The starting design was a nanobody (VHH) of 120 residues, modelled against the strands, loops and a neighbouring helical stretch of a DUF2187 domain-containing protein.

Target: MKIGKIEIKEGDKIRFMIGIRIFIGTIKQITEYNDVIVEDLLGNIIAFKPRNAKFIQLLTEEEWNRILERYNQNKK

Starting design: QVQLQESGGGLVQAGGSLRLSCAASGSTSSIEFMGWYRQAPGKEREFVAGIFSDGNTNYADSVKGRFTISRDNDTVYLQMNSLKPEDTAVYYCAADPLTGNVGGLDGVYWGQGTQVTVSS

Backbone model:
Amino acid sequence: MKIGKIEIKEGDKIRFMIGIRIFIGTIKQITEYNDVIVEDLLGNIIAFKPRNAKFIQLLTEEEWNRILERYNQNKK
Amino acid sequence: QVQLQESGGGLVQAGGSLRLSCAASGSTSSIEFMGWYRQAPGKEREFVAGIFSDGNTNYADSVKGRFTISRDNDTVYLQMNSLKPEDTAVYYCAADPLTGNVGGLDGVYWGQGTQVTVSS
Repeated sequence: MKIGKIEIKEGDKIRFMIGIRIFIGTIKQITEYNDVIVEDLLGNIIAFKPRNAKFIQLLTEEEWNRILERYNQNKK
Repeated sequence: QVQLQESGGGLVQAGGSLRLSCAASGSTSSIEFMGWYRQAPGKEREFVAGIFSDGNTNYADSVKGRFTISRDNDTVYLQMNSLKPEDTAVYYCAADPLTGNVGGLDGVYWGQGTQVTVSS
């Protein structure tokens, strides 16, 4: 699936904004109707349409690992 | 628990400049995103500029080229140049921590706001 200059697929790590909130997670599914299904760091399922999101960014493995380190340090 | 304190607002003539500051305190190591939002009378709060923990920045189209966000430790700055009357608003600092990515009322921390007024 293409979003502007970005091509996304299942398994990609993604960061995006809906309204005033930042969401970060793994793409679990892209539906026939262009719904992107994301599992966040807490296991919640978030569905969005790309046209409703801002600042959509694919995260590199290094960026994702840094985010996971901070998440794990702060969840306890 | 993160506390945010804005400063630097005020009255300025069109074409002028202001620099806003937002100091974060408390449990700041979990902050993934800090940013500036603004609300003009009778309008909804809107995104202005943000900076992620990795240094990536994003801007609303209405301020690109005029505003610059930067970060020094737990303090975020918004340099506002070429100000227009349309920029008049209360400016709010916000912080979105990783642990707040679950739904609920306490997912984003907000400052109290600082007034920016741009006279023509």

The binder's F33 and F52 rested on target I22, while its F47 and N58 met target F55 and its framework residues Y37 and W110 covered target I20. Binder E32 formed salt bridges with target R15 and R70, and binder D54 also paired with R15. Numbering is sequential along each chain and follows no antibody scheme. All structures and changes in binding described here were computed, and none was measured.

## Trial 1: S30L

Binder S30, in CDR1, lay against target N74. The mutation S30L was predicted to leave binding about the same, and the starting design remained the running best. Leucine met the same asparagine, whose polar side chain probably offered little to a larger hydrophobic partner.

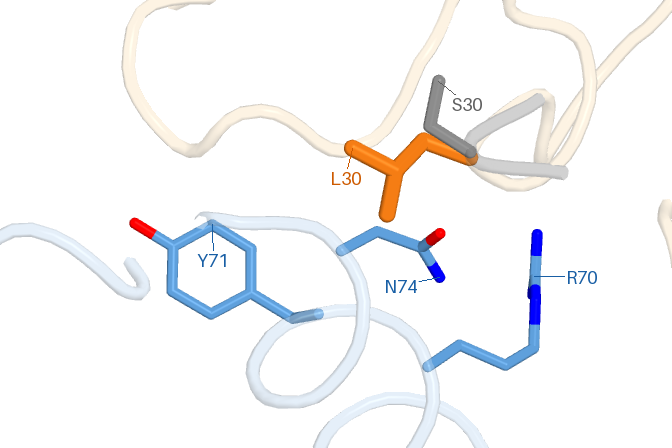
S30L near target R70, Y71 and N74, with the old side chain in gray, the new one in orange and target residues in blue. Dashes in these pictures mark polar contacts in a single prediction; the text follows the consensus of the predictions, so the two can differ.

## Trial 2: V102T

V102T put a hydroxyl on a CDR3 residue that only grazed target R21 and L42. It was predicted to be harmless but was not kept. Threonine brushed target F23 and D40 instead, apparently too lightly for its polarity to matter.

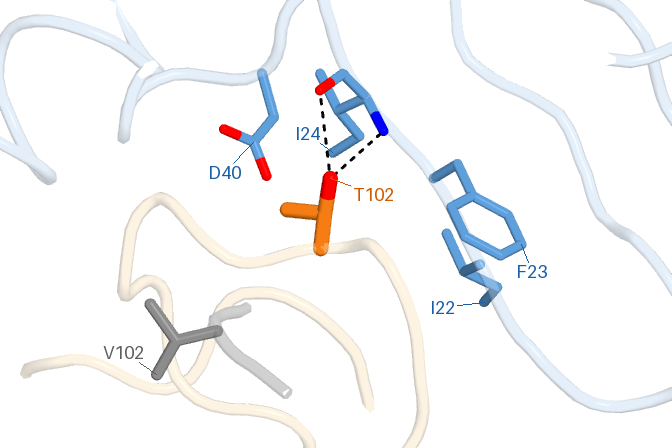
V102T with target I22, F23, I24 and D40, the old binder laid onto the new pose.

## Trial 3: L98V

L98V shortened a CDR3 side chain that leaned on target I67 and Y71. Predicted binding hardly moved, so leucine stayed. Valine still reached Y71 but lost I67, suggesting that the latter contact was dispensable.

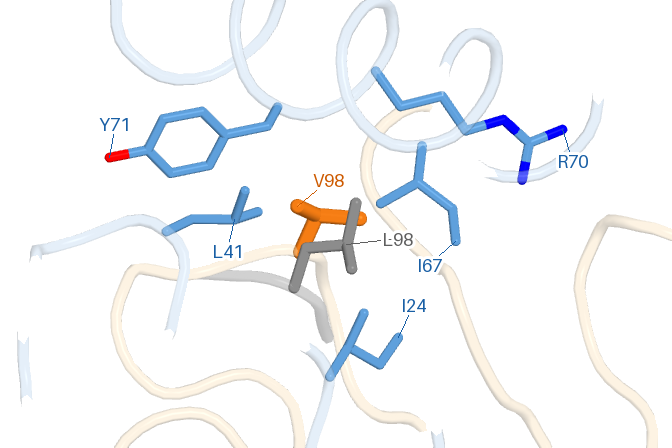
L98V among target I24, L41, I67, R70 and Y71.

## Trial 4: N101Y

In CDR3, N101 skimmed target R21, and N101Y replaced it with an aromatic residue. The mutation was predicted to be neutral and was set aside. Tyrosine settled against target F23, a new contact that brought no evident advantage.

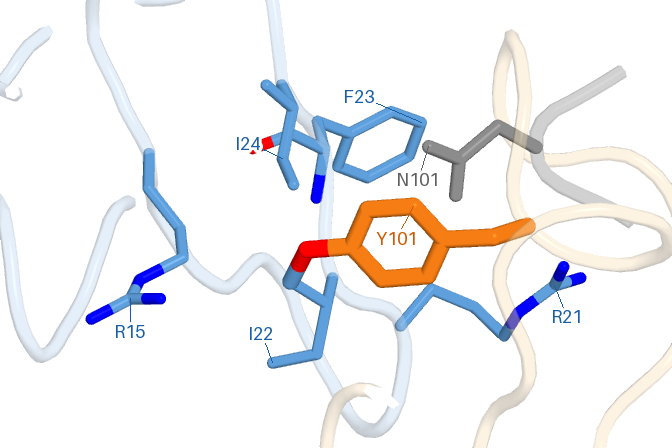
N101Y beside target R15, R21, I22, F23 and I24.

## Trial 5: G107E

G107E introduced an acid where a CDR3 glycine had marginal contact with target R21. No real change in binding was predicted, and glycine remained. The glutamate found no steady partner, despite the opposite charge on R21, and binder S29 lost its hydrogen bond to target N74.

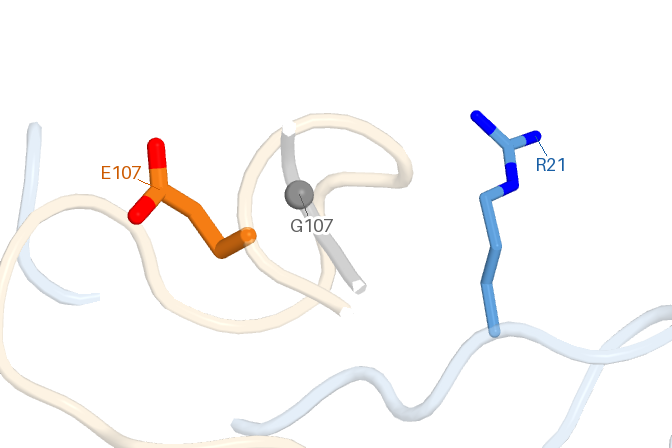
G107E and target R21.

## Trial 6: Y59M

Y59M exchanged a CDR2 tyrosine at the fringe of target F55 for a flexible, nonpolar side chain. It was predicted to improve binding and became the running best. Methionine itself still only grazed F55, but CDR3 contacts shifted: binder L98 moved from target Y71 to I22, binder T99 met Y71, and binder V102 reached target N44. The effect may have been indirect, since the local contacts did not explain it.

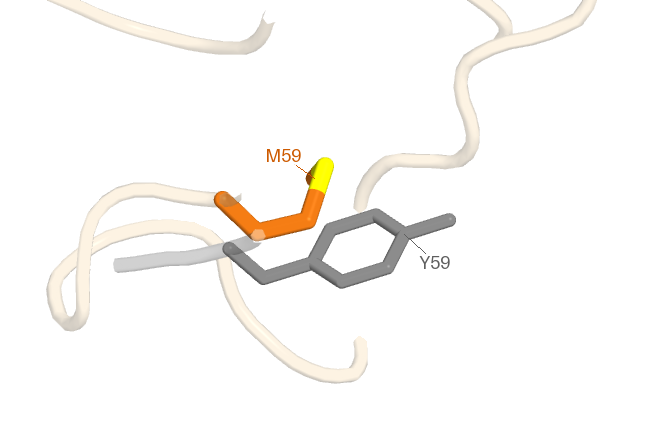
Y59M, with no target residue close enough to be drawn.

## Trial 7: E32K

E32K reversed the charge of the CDR1 residue that formed salt bridges with target R15 and R70 and touched I67. It was predicted to impair binding severely and was discarded. The variant could not be placed on the target with confidence. Most likely, lysine turned attraction to the arginines into repulsion.

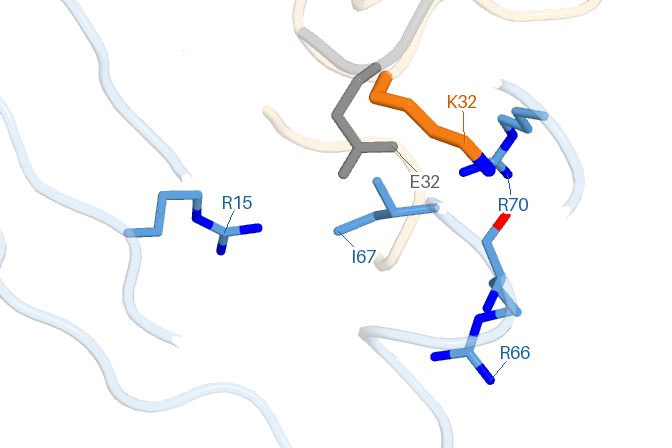
E32K laid onto the earlier design's pose, with target R15, R66, I67 and R70.

## Trial 8: F52L+S53N

F52L+S53N altered neighbours in CDR2, where F52 lay against target R15 and I22 and S53 hydrogen-bonded to target R70. The pair was predicted to be very harmful, and the running best stood. No reliable binding arrangement emerged. Losing a broad ring against arginine and isoleucine was a plausible cause, but neither mutation was tried alone.

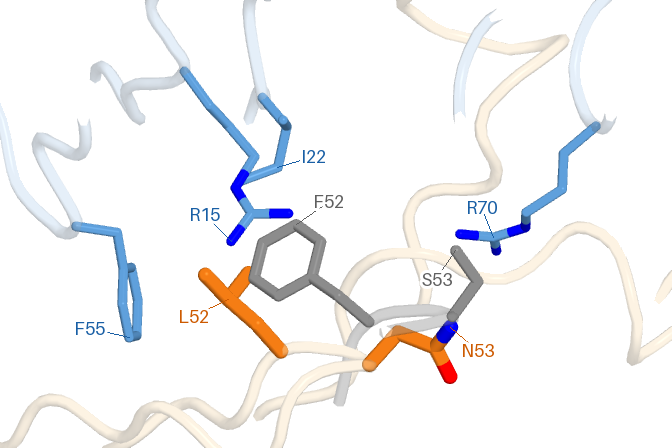
F52L+S53N with target R15, I22, F55 and R70.

## Trial 9: G107Y

G107Y placed a large ring at a binder position that now had no lasting target contact. Binding was predicted to be much the same, and the mutation was not adopted. Tyrosine also failed to engage, suggesting a peripheral position. Elsewhere, binder E32 left target I67 and binder V102 left target N44.

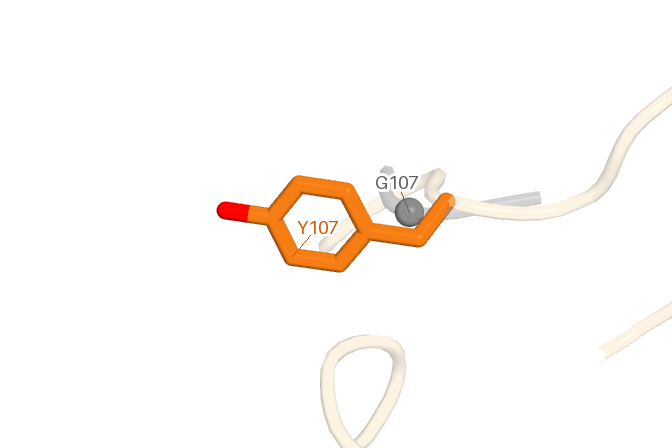
G107Y, with no target residue near enough to be shown.

## Trial 10: N58A+G104T

N58A+G104T changed a CDR2 asparagine resting on target F55 and a CDR3 glycine with no steady partner. Together they were predicted to be helpful, and both were carried forward. Alanine kept the F55 contact, while threonine made no stable contact. Binder F52 now also reached F55, binder Y37 met target M17 but lost a hydrogen bond to the I20 backbone, and the binder's S30 backbone bonded to target R70. Removing a polar amide from an aromatic surface may have helped, although this trial alone could not apportion the credit.

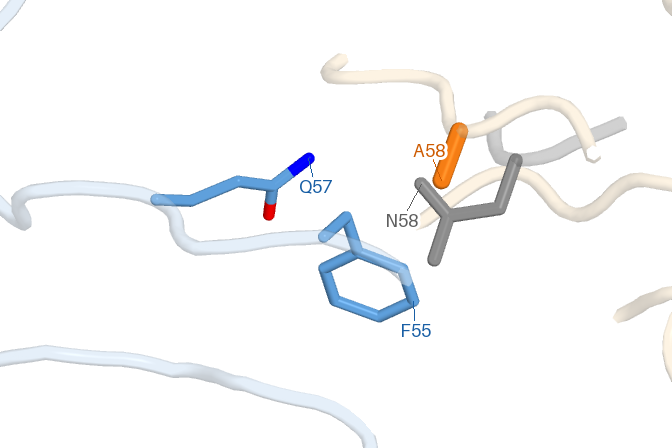
N58A beside target F55 and Q57.

## Trial 11: A58N

A58N restored asparagine in place of the alanine on target F55, leaving binder T104 intact. The reversal was predicted to impair binding, so alanine stayed. Asparagine still touched F55, but the contacts just gained by binder S30, Y37 and F52 disappeared, and Y37 regained its earlier hydrogen bond. This isolated a contribution from position 58 and suggested that F55 preferred a nonpolar neighbour.

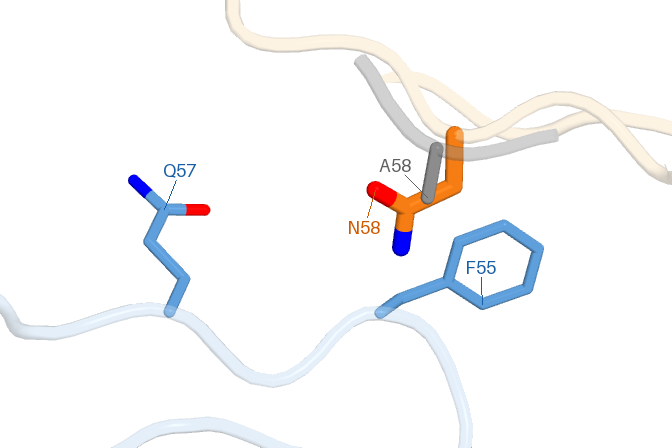
A58N beside target F55 and Q57.

## Trial 12: S53Y

By now binder S53 made only glancing contact with target R70. S53Y was predicted to improve binding and joined the running best. Tyrosine lay against R70, probably offering the long arginine and its flat charged group more surface than serine could. Around target I20, binder Y37 gained a hydrogen bond to the backbone and binder W110 made contact as L105 withdrew. Backbone hydrogen bonds from binder S30 to target R70 and from binder G103 to target I22 were lost.

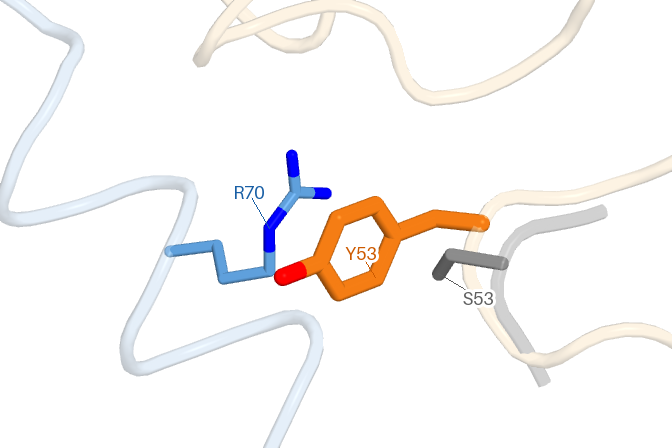
S53Y and target R70.

## Trial 13: T104G

T104G removed the CDR3 threonine, which lightly touched target R21. The prediction was essentially unchanged, and T104 was retained. Glycine grazed the same arginine, while binder G103 recovered its backbone bond to target I22 and contacts around I20 reshuffled. Threonine thus seemed dispensable, which supported N58A as the useful part of trial 10.

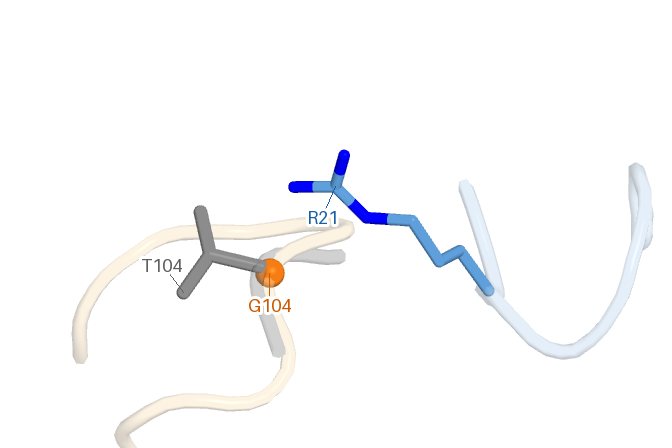
T104G and target R21.

## Trial 14: A58I

A58I enlarged the binder's small nonpolar residue on target F55. Predicted to be helpful, it gave the new running best. Isoleucine kept that contact, and binder S29 hydrogen-bonded to target N74. The backbones of binder S29 and I31 released target R70, and binder Y37 left target M17. The order of preference, isoleucine over alanine over asparagine, was consistent with better hydrophobic covering of the F55 ring.

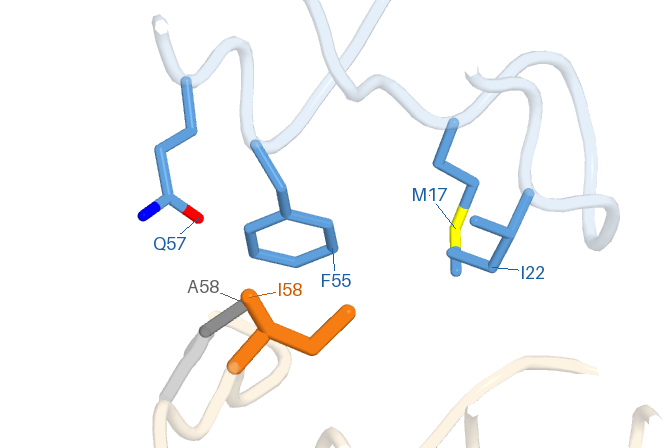
A58I among target M17, I22, F55 and Q57.

## Trial 15: T99N

In CDR3, T99 no longer had a steady target partner. T99N was predicted to be harmful and was dropped. Yet asparagine touched target N74 and hydrogen-bonded to its backbone, binder S29 and I31 regained their bonds to target R70, and binder E32 paired again with target R15. Binder L98 lost contact with target I24. The new polar contacts may not have repaid the cost of shedding water or shifting the loop, but they gave no clear explanation.

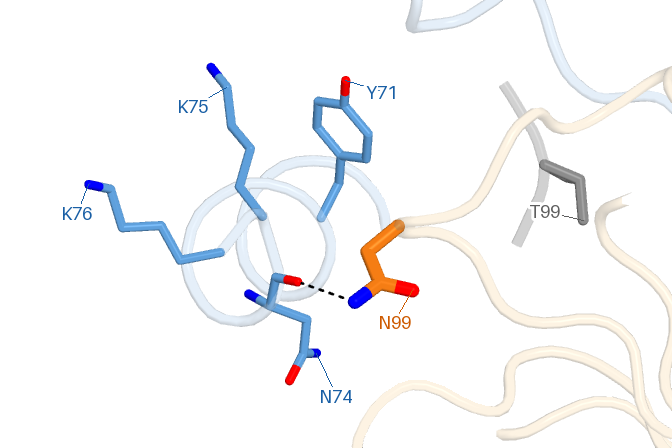
T99N with target Y71, N74, K75 and K76, the old binder laid onto the new pose.

## Trial 16: L98G

L98G deleted the CDR3 side chain that rested on target I24. It was predicted to be harmless, though without benefit, and leucine was kept. Glycine formed a backbone-to-backbone hydrogen bond with I24, and binder E32 moved against that residue. Binder D96 lay against target R21 and bonded to the backbone of target I22. These contacts may have compensated for the missing leucine.

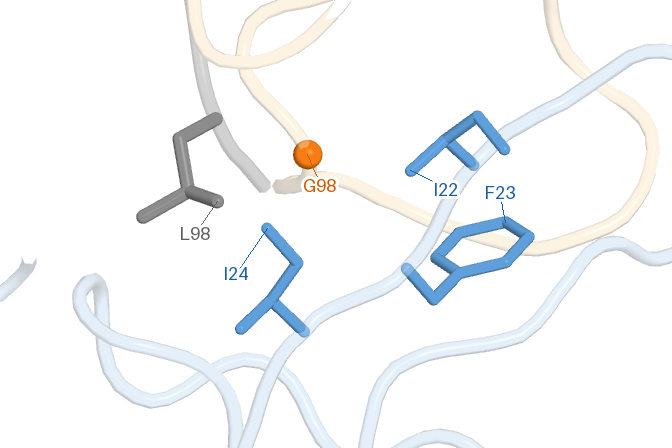
L98G with target I22, F23 and I24, the old binder laid onto the new pose.

## Trial 17: F33S

F33S replaced the CDR1 ring lying on target I22 with a small polar group. It was predicted to impair binding greatly and was rejected. Serine held no steady contact, and the rest of the interface shifted as in trial 15. The likely cost was the loss of nonpolar cover over I22, which extra polar contacts with the target arginines did not offset.

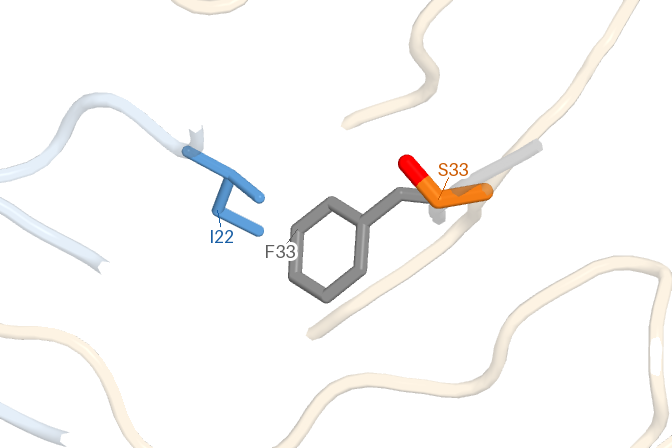
F33S and target I22.

## Trial 18: T99N+G107Y

T99N+G107Y combined mutations at CDR3 positions that both lacked stable target contacts. A large loss of binding was predicted, leaving the running best unchanged. Asparagine only brushed target L42 and Y71, tyrosine grazed target R21, and the wider shifts of trial 15 recurred. T99N alone had cost less, and G107Y had been neutral in an earlier design, so the loop may have tolerated them poorly together. The contacts did not establish why.

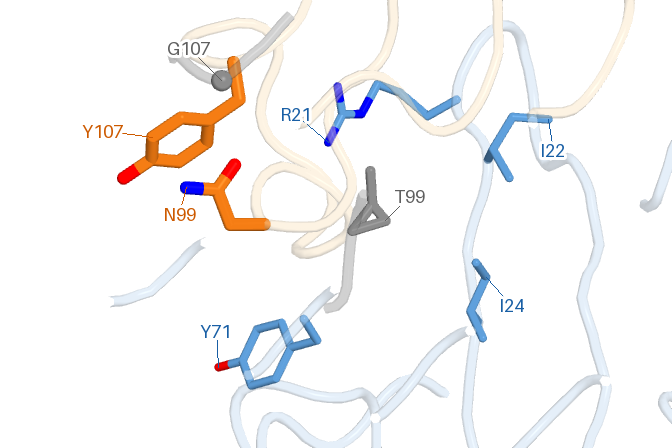
T99N+G107Y with target R21, I22, I24 and Y71.

## The resulting design

The best design overall came from trial 14 and carried S53Y+N58I+Y59M+G104T relative to the start. It was predicted to bind far better than the starting design, with moderate confidence in the modelled interface.

Final design: QVQLQESGGGLVQAGGSLRLSCAASGSTSSIEFMGWYRQAPGKEREFVAGIFYDGNTIMADSVKGRFTISRDNDTVYLQMNSLKPEDTAVYYCAADPLTGNVGTLDGVYWGQGTQVTVSS

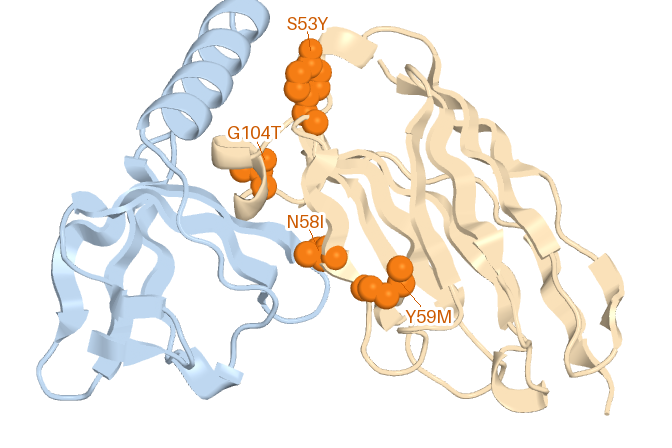
The final complex, with the target in pale blue, the binder in pale orange and side chains that differ from the start as orange spheres.

The predictions favored a binder that covered the target's nonpolar patch of M17, I20, I22 and F55. That meant keeping the binder's F33 ring on I22 and placing a hydrophobic residue at position 58 against F55, with isoleucine the best of those tried. Binder F52, on target R15 and I22, also appeared worth keeping, although it was changed only in a pair. Framework Y37 and F47 completed the cover but were never varied.

Toward the target's arginines, the predictions favored an acid at binder position 32 and a tyrosine at 53, both facing R70, while the untested D54 paired with R15. Methionine was preferred to tyrosine at binder position 59 for reasons that stayed unclear, and single mutations at 30, 98, 101, 102, 104 and 107 made little difference. The changes to avoid were a positive charge at 32, a small polar residue at 33, the pair F52L+S53N, asparagine at 58, and asparagine at 99, especially alongside tyrosine at 107.